Side-chain substitutions in a minibinder against a Campylobacterales periplasmic protein

The surface that the binder covers is a patch of strands, loops and a helical segment on a periplasmic protein from Campylobacterales, where aromatic and sulfur-containing side chains lie among polar ones. The binder is an 83-residue miniprotein. Nothing here is measured in the laboratory: the structures are computed, and each effect is judged by how a prediction model rates the interface.

The target sequence is MKHIFLHSLFLLTLLNANNLLNDFSKYPAQIYQGKHKISQDYKCANTECRDINGKLVDLKINFAGKYSIIPHSCGTGCRFYSLLDKQSGNDDYMILSRFNTTPDTNNKDSIDILLSQKDSNLLIAQYEYHNGTCKQEKFIFDGKKLKSITKVLESCNEQ

The starting binder is MVEILSVYYDEEKDLYYVFYIKTKDGKDSKKVLVLKKENHEVIEFLEEEEAIKKYGAGEPKHKEVKISAQLFGFIFNLVKMHK

Modelled complex:
Amino acid sequence: MKHIFLHSLFLLTLLNANNLLNDFSKYPAQIYQGKHKISQDYKCANTECRDINGKLVDLKINFAGKYSIIPHSCGTGCRFYSLLDKQSGNDDYMILSRFNTTPDTNNKDSIDILLSQKDSNLLIAQYEYHNGTCKQEKFIFDGKKLKSITKVLESCNEQ
Amino acid sequence: MVEILSVYYDEEKDLYYVFYIKTKDGKDSKKVLVLKKENHEVIEFLEEEEAIKKYGAGEPKHKEVKISAQLFGFIFNLVKMHK
Repeated sequence: MKHIFLHSLFLLTLLNANNLLNDFSKYPAQIYQGKHKISQDYKCANTECRDINGKLVDLKINFAGKYSIIPHSCGTGCRFYSLLDKQSGNDDYMILSRFNTTPDTNNKDSIDILLSQKDSNLLIAQYEYHNGTCKQEKFIFDGKKLKSITKVLESCNEQ
Repeated sequence: MVEILSVYYDEEKDLYYVFYIKTKDGKDSKKVLVLKKENHEVIEFLEEEEAIKKYGAGEPKHKEVKISAQLFGFIFNLVKMHK
């Protein structure tokens, strides 16, 4: 009894993680193998990189083969993102700007989590609400724009 | 170095037009950031002349607005980091 119940719970967890990995694998991106270029606004020394405000940032490729999605803080409850192209060194502030968060935006009660993999053009925006509700949107990056491929999914287990 | 000059609201399009000056290598550039009011999504970073041409930014029908310290902090950091 106990082993069957624990085994079933473990399998449900594995199936959920496997569903995310499967999603990303549907939209493969080739990993850029060349020299990484970084915008001059980042200062890197001794494996640490900092933005223009001196805050630590992680510049590793984490999206679509050659991009780094970089969160930037602008105060309590304030965040925007840049998309650093490691091939060109260009740091874009428009492509991910729909995920900007400020205290002034209408009753936004979600924590936005951007899920990505370095070898996938798929971006999953996960919206976690205080009441435990979890929603997702899925996007494909074509090198210029994010294209929505779903409406807002009313749970984080929907396709 | 950046200086935020003024913010206008386009009620018809639900957009903010943020006029600012960016100084780089001793040269000033007059620019406009176009934001959605609803979610602060960035529509465009434009030269001032192009924003006036494309959107009529700052026309009399666009009201100059005072923005919160939080929105100012967002705008300031964003335009400071954008090249």

The binder's second helix lies across target Cys74, Cys78 and Phe80, while a loop and the fourth strand meet target Tyr93, Met94 and Ser97. Each mutant is built on and compared with the incumbent, the best design so far. Substituted residues always belong to the binder, and the partners they contact to the target.

The first mutant is Glu41Gln/Asn77Pro. Glu41, in the loop, rests against Ser97 and Arg98; Asn77, in the helix, hydrogen-bonds to Asn53 and lies against Cys74 and Phe80. Predicted affinity decreases sharply, and the model finds no reliable placement for the binder. Proline lacks a backbone NH and may break the helix, although the lost charge near target Arg98 could also contribute.

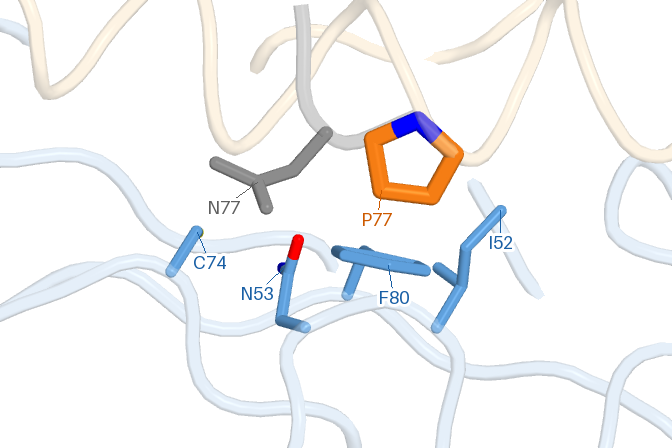
Asn77Pro beside target Ile52, Asn53, Cys74 and Phe80, with the old side chain gray, the new one orange and target residues blue. In every panel, a dashed line is a polar contact in that particular model; the text goes by what most predictions agree on, which may be fewer bonds.

Glu38Gly/Ser68Asp alters two loop residues, of which Glu38 only grazes Thr105 and Asn106, while Ser68 hydrogen-bonds to Asp104. The pair is strongly disfavored by the calculation and yields no dependable complex. Aspartate would replace a hydrogen-bond donor with a negative charge facing another, and glycine may loosen its loop.

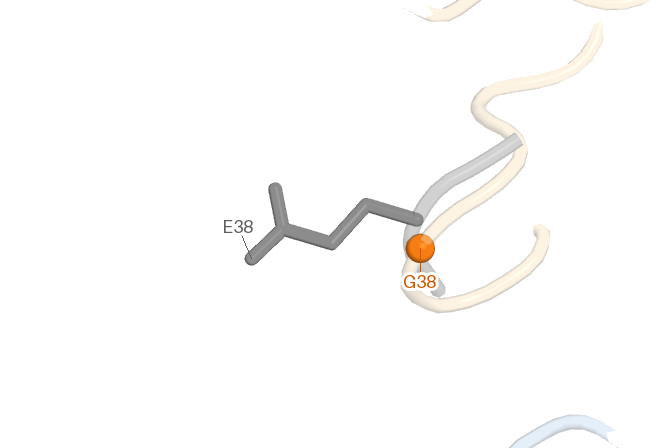
Glu38Gly, with no target residue near enough to be drawn.

In Val42Ala/Gly73Asn, the loop valine sits against Met94 and Ser97 and bonds to the latter through the backbone; the helical glycine scarcely reaches Cys74. Predicted binding is greatly reduced, with no clear docking arrangement. Alanine probably leaves the valine's space underfilled, but the asparagine's effect cannot be separated.

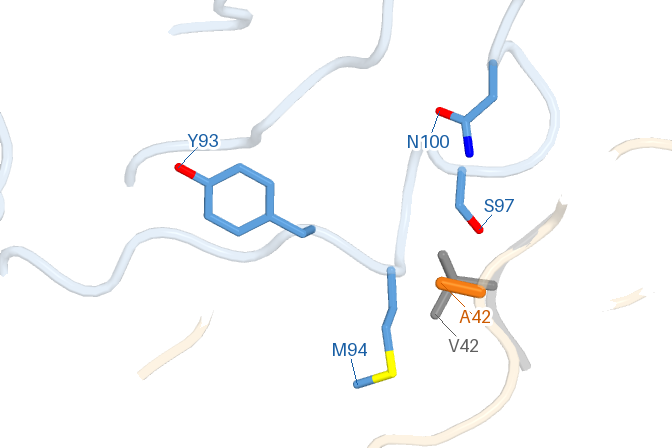
Val42Ala near target Tyr93, Met94, Ser97 and Asn100.

Glu41Tyr/Leu71Arg/Gly73Phe replaces the glutamate beside Ser97 and Arg98 and two helical residues that brush Asp104 and Cys74, respectively. It is expected to reduce affinity severely, and the binder's position becomes uncertain. These bulky side chains may crowd the interface, though none is individually implicated.

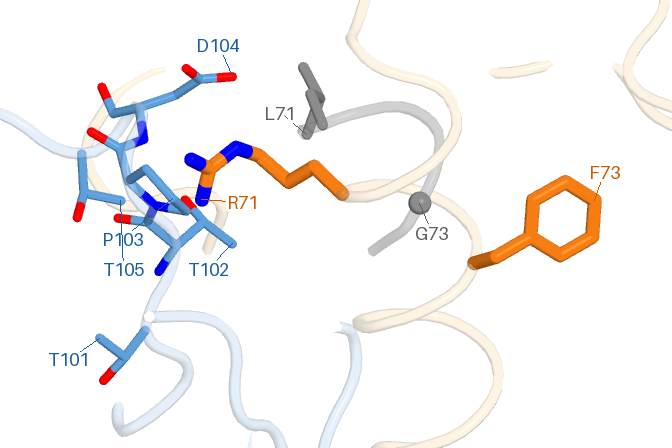
Gly73Phe and Leu71Arg, overlaid on the incumbent's pose, near target Thr102, Pro103 and Asp104.

Ile43Phe/Glu44Leu/Phe45Gln rewrites part of the fourth strand, where Ile43 and Glu44 skim Met94 and Phe45 presses against Tyr93 and Met94. The result is computed to be highly unfavorable, again without a credible pose. Removing an aromatic ring from these nonpolar partners is a plausible cause.

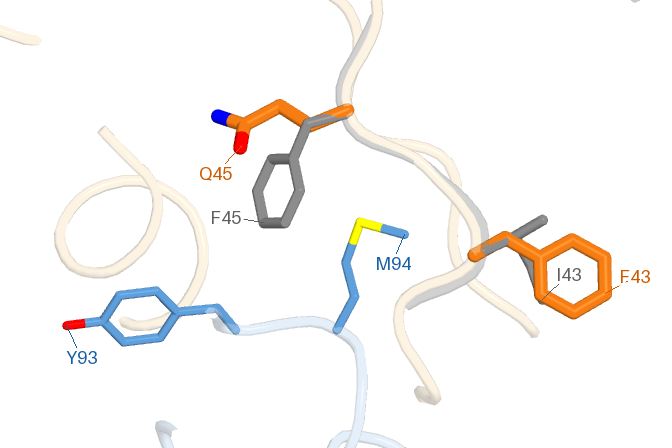
Phe45Gln and Ile43Phe, overlaid on the incumbent's pose, beside target Tyr93 and Met94.

Phe74Ile changes only the helical residue nestled among Cys74, Cys78, Phe80, Asn100 and Thr102. Predicted affinity falls steeply, and no well-defined complex remains. Isoleucine is also hydrophobic, so the loss suggests that this site needs the reach and flat shape of a ring.

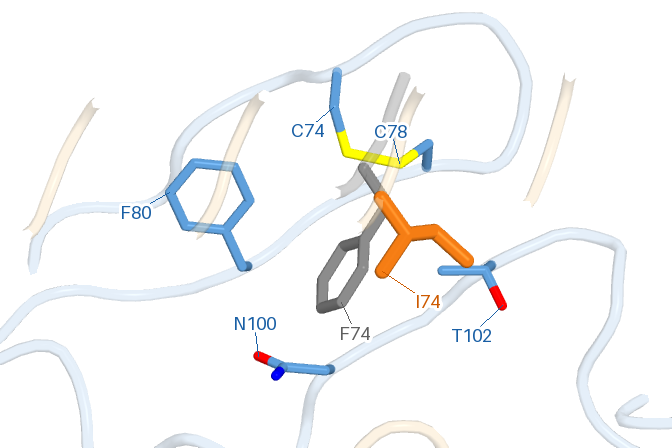
Phe74Ile, overlaid on the incumbent's pose, among target Cys74, Cys78, Phe80, Asn100 and Thr102.

Gln70Asp concerns a helical residue lying against Pro103. Predicted binding is improved, and this mutant becomes the incumbent. Asp70 keeps the proline contact but brings a like charge close to Asp104, so the contacts do not explain the gain. Aspartate often stabilizes the beginning of a helix, which might apply here.

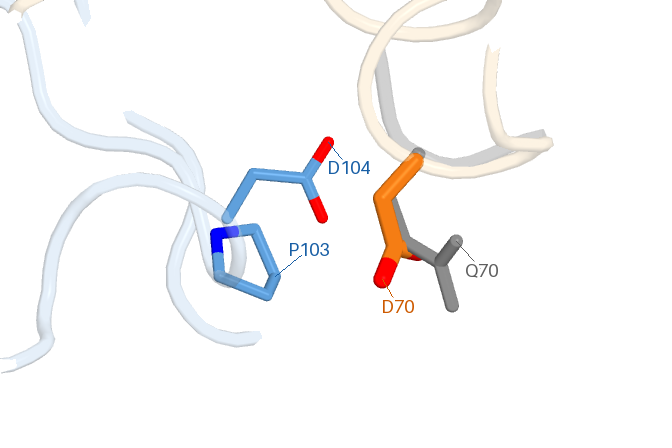
Gln70Asp beside target Pro103 and Asp104.

Lys83Asn alters the terminal residue, which forms a salt bridge with Asp41 in the starting model but only skirts Ser39, Gln40 and Asp41 in the incumbent. Predicted binding is essentially unchanged, and the lysine stays. Asparagine still grazes Asp41, consistent with a chain end that contributes little.

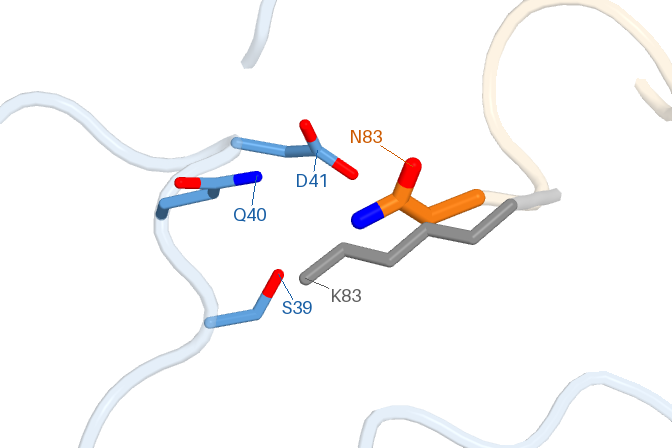
Lys83Asn near target Ser39, Gln40 and Asp41.

Glu38Ser/Ile43Leu/Phe74Met changes two peripheral residues, lightly touching Thr105 and Met94 respectively, along with the ring beside Cys78 and Phe80. The calculation strongly disfavors it. All three replacements keep their partners, yet further along the binder Asn77 loses Cys74, Lys80 its bond to Asn53, and His82 its contact with Tyr93. Flexible methionine may seat the helix less well than a ring, although it is not tested alone.

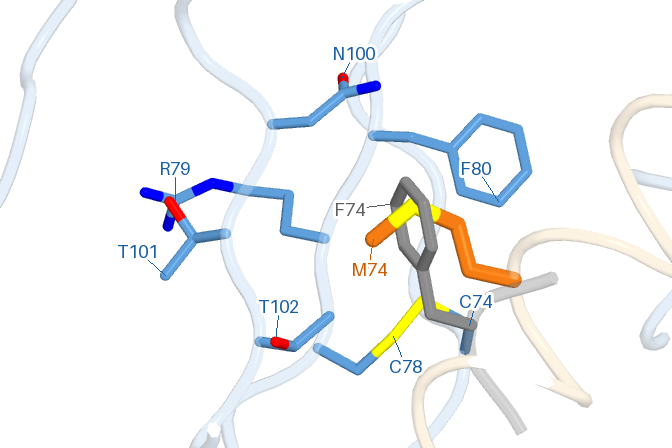
Phe74Met among target Cys74, Cys78, Phe80, Asn100 and Thr102.

Glu41Lys/Asp70Ser/Leu71Ile replaces the glutamate next to Ser97 and Arg98, the aspartate on Pro103 and the leucine at the fringe of Asp104. A large decrease in affinity is predicted, and the model cannot place the binder with confidence. Lysine may repel target Arg98, while the other substitutions may unsettle the helix.

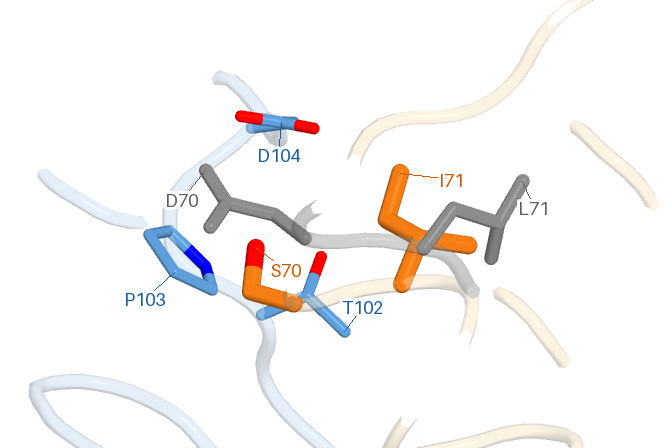
Asp70Ser and Leu71Ile near target Thr102, Pro103 and Asp104.

In Asn39Gln/Phe45Glu, the loop asparagine makes glancing contact with Arg98, Asn100 and Thr105, and the phenylalanine covers Tyr93 and Met94. Predicted binding is much reduced. Glu45 hydrogen-bonds to Tyr93 but gives up the ring's packing, and Gln39 brushes only Asn100. Binder Val42 and His82 gain contacts, whereas binder Phe74 loses Phe80 and binder Met81 loses Ile52. A polar bond seems a poor exchange for nonpolar coverage here.

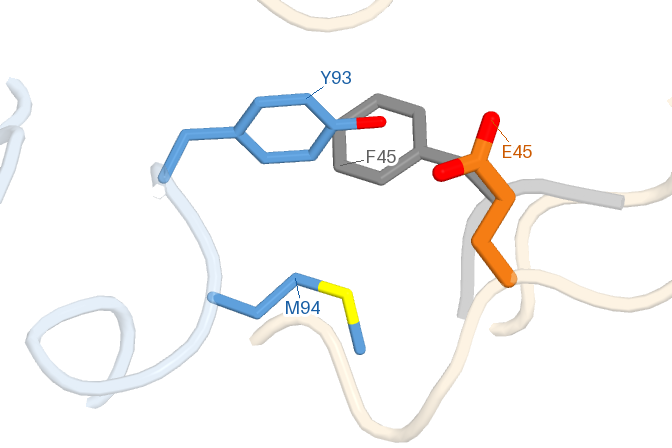
Phe45Glu beside target Tyr93 and Met94.

Phe72Glu/Gly73Lys/Asn77Met falls entirely within the helix. Phe72 has no consistent partner, Gly73 barely reaches Cys74, and Asn77 bonds to Asn53 while touching Cys74 and Phe80. The combination is expected to enhance affinity, and all three substitutions are carried forward. Lys73 hydrogen-bonds to the backbone of Cys74, and Met77 lies against Asn53 and Cys74 with a backbone hydrogen bond to Asn53; Glu72 remains without a partner. Longer reach and greater helix propensity may both help, but the credit cannot be divided.

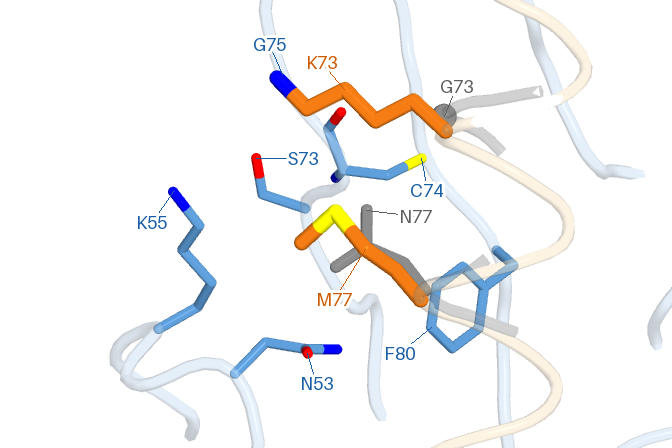
Asn77Met and Gly73Lys near target Asn53, Cys74, Gly75 and Phe80.

Phe74Tyr/Met81Ser modifies the ring, now against Cys78, Phe80, Asn100 and Thr102, and a helical methionine touching Tyr42, Asp51, Ile52, Phe80 and Tyr93. Predicted affinity increases, making this the new incumbent. Tyr74 preserves the ring's contacts and adds a hydrogen bond to Asn100, while Ser81 bonds to Asn53 and still meets Phe80 and Tyr93. Binder His40 loses its backbone bond to Asn100 and its packing against Thr102. The two hydroxyls plausibly suit the polar rim of this hydrophobic patch.

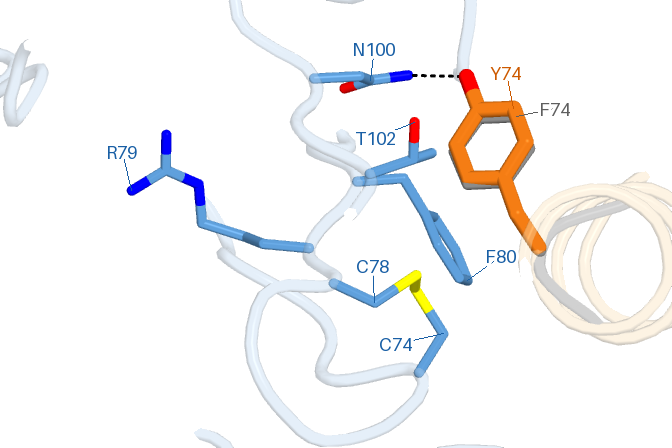
Phe74Tyr among target Cys78, Phe80, Asn100 and Thr102.

Asp70Glu/Tyr74Phe/Ser81Met lengthens the acid on Pro103 and reverts the residues bonded to Asn100 and Asn53. This mutant is computed to be unfavorable. Both hydroxyl bonds disappear, although Met81 spreads over more surface, binder His40 recovers its contacts, and Glu70 no longer sits close to Asp104. The result supports the tyrosine and serine as a pair, with the caveat that position 70 also changes.

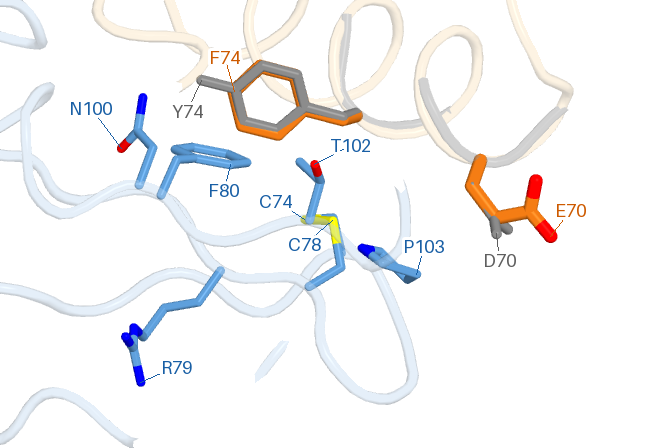
Tyr74Phe and Asp70Glu near target Cys78, Phe80, Asn100 and Pro103.

Phe45Tyr/Leu71Asp/Lys73Met involves the ring on Tyr93 and Met94, the leucine grazing Asp104 and the lysine against Cys74. Predicted affinity drops substantially. Tyr45 retains only Met94, Asp71 bonds to Thr102 but approaches the like charge of Asp104, and Met73 hardly touches Cys74. Binder Met77 and Ser81 both lose their bonds to Asn53. Repulsion and looser packing may combine to unseat the helix.

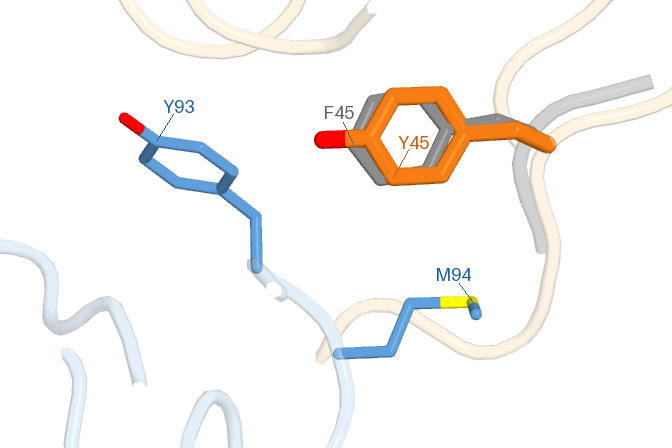
Phe45Tyr beside target Tyr93 and Met94.

Met77Ile/Leu78Ile replaces helical neighbors, the methionine engaging Asn53, Cys74 and Phe80 and the leucine lying on Phe80 and Tyr93. It is expected to reduce affinity considerably. Ile77 keeps only Phe80 and Ile78 only Tyr93, while binder Tyr74 loses Cys78 and binder Ser81 its bond to Asn53. Branching next to the backbone probably limits reach and suits the helix poorly.

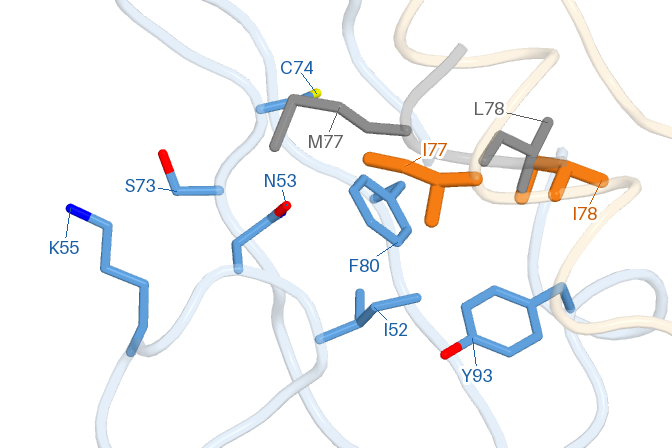
Met77Ile and Leu78Ile near target Asn53, Cys74, Phe80 and Tyr93.

Val42Met enlarges the loop residue that lies on Met94 and Ser97 and forms a backbone bond to Ser97. This single substitution is computed to be very unfavorable. Methionine keeps those interactions and reaches Tyr93, but binder Phe45 loses Tyr93 and binder Met77 loses Phe80. The longer side chain appears to displace better contacts than it makes.

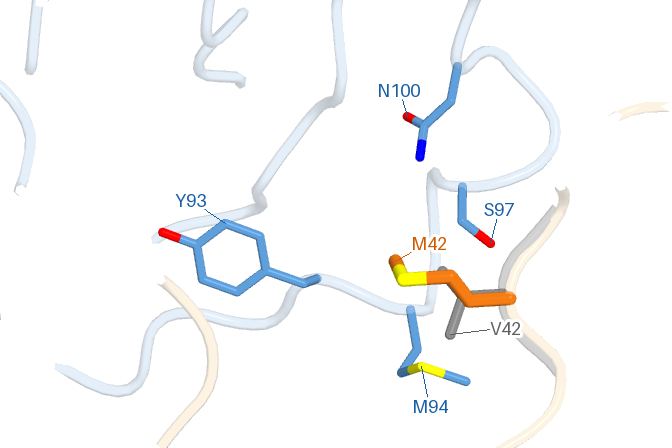
Val42Met near target Tyr93, Met94, Ser97 and Asn100.

Phe45Arg/Asp70Pro/Tyr74Phe removes the ring covering Tyr93 and Met94, the aspartate on Pro103 and the hydroxyl bonded to Asn100. Predicted binding is sharply reduced. The binder shifts on the target: Arg45 finds no stable partner, Pro70 meets Cys78 and Pro103, and Phe74 moves onto Phe80 and Tyr93. Binder Met77 loses its bond to Asn53. Losing the strand's aromatic anchor may permit this slide, though proline could also alter the helix.

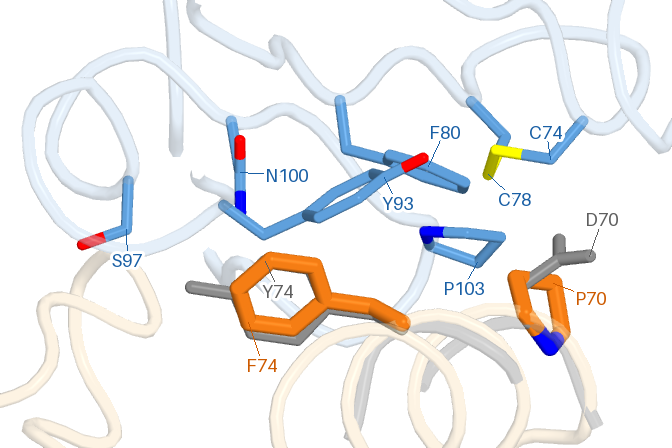
Tyr74Phe and Asp70Pro near target Cys78, Phe80, Tyr93 and Pro103, with the incumbent overlaid on the mutant's pose.

The best design overall carries Gln70Asp/Phe72Glu/Gly73Lys/Phe74Tyr/Asn77Met/Met81Ser, all in the second helix. Its interface is modelled with confidence, and its predicted binding is far better than that of the starting design.

Its sequence is MVEILSVYYDEEKDLYYVFYIKTKDGKDSKKVLVLKKENHEVIEFLEEEEAIKKYGAGEPKHKEVKISADLEKYIFMLVKSHK

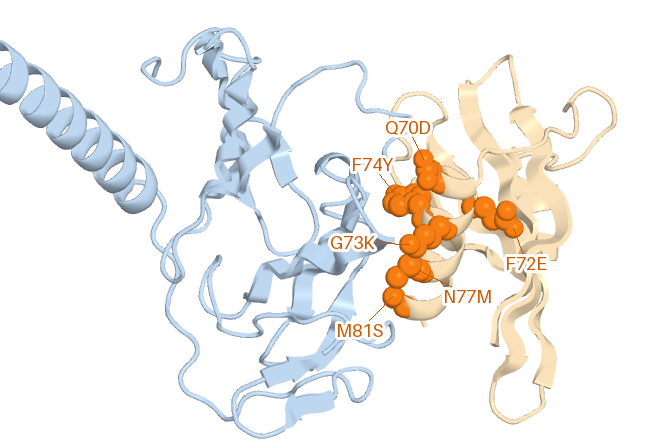
The final complex, with the target pale blue, the binder pale orange and side chains that differ from the start as orange spheres.

The predictions favor a helix that covers target Cys74, Cys78 and Phe80 and bonds to the polar residues around them. On the binder, this means an aromatic ring at 74, with tyrosine able to reach target Asn100, together with methionine at 77, leucine at 78, lysine at 73 and a small hydroxyl at 81 facing target Asn53. Aspartate is preferred to glutamine at 70, while position 83 appears tolerant. A second anchor, over target Tyr93, Met94 and Ser97, favors compact valine at 42 and phenylalanine at 45.

The calculations most directly discourage isoleucine at 74 and methionine at 42. On the weaker evidence of combined substitutions, they also disfavor alanine at 42, polar replacements at 45, proline or isoleucine at 77, isoleucine at 78, loss of the glutamate at 41 near target Arg98, and aspartate at 68 or 71 facing target Asp104.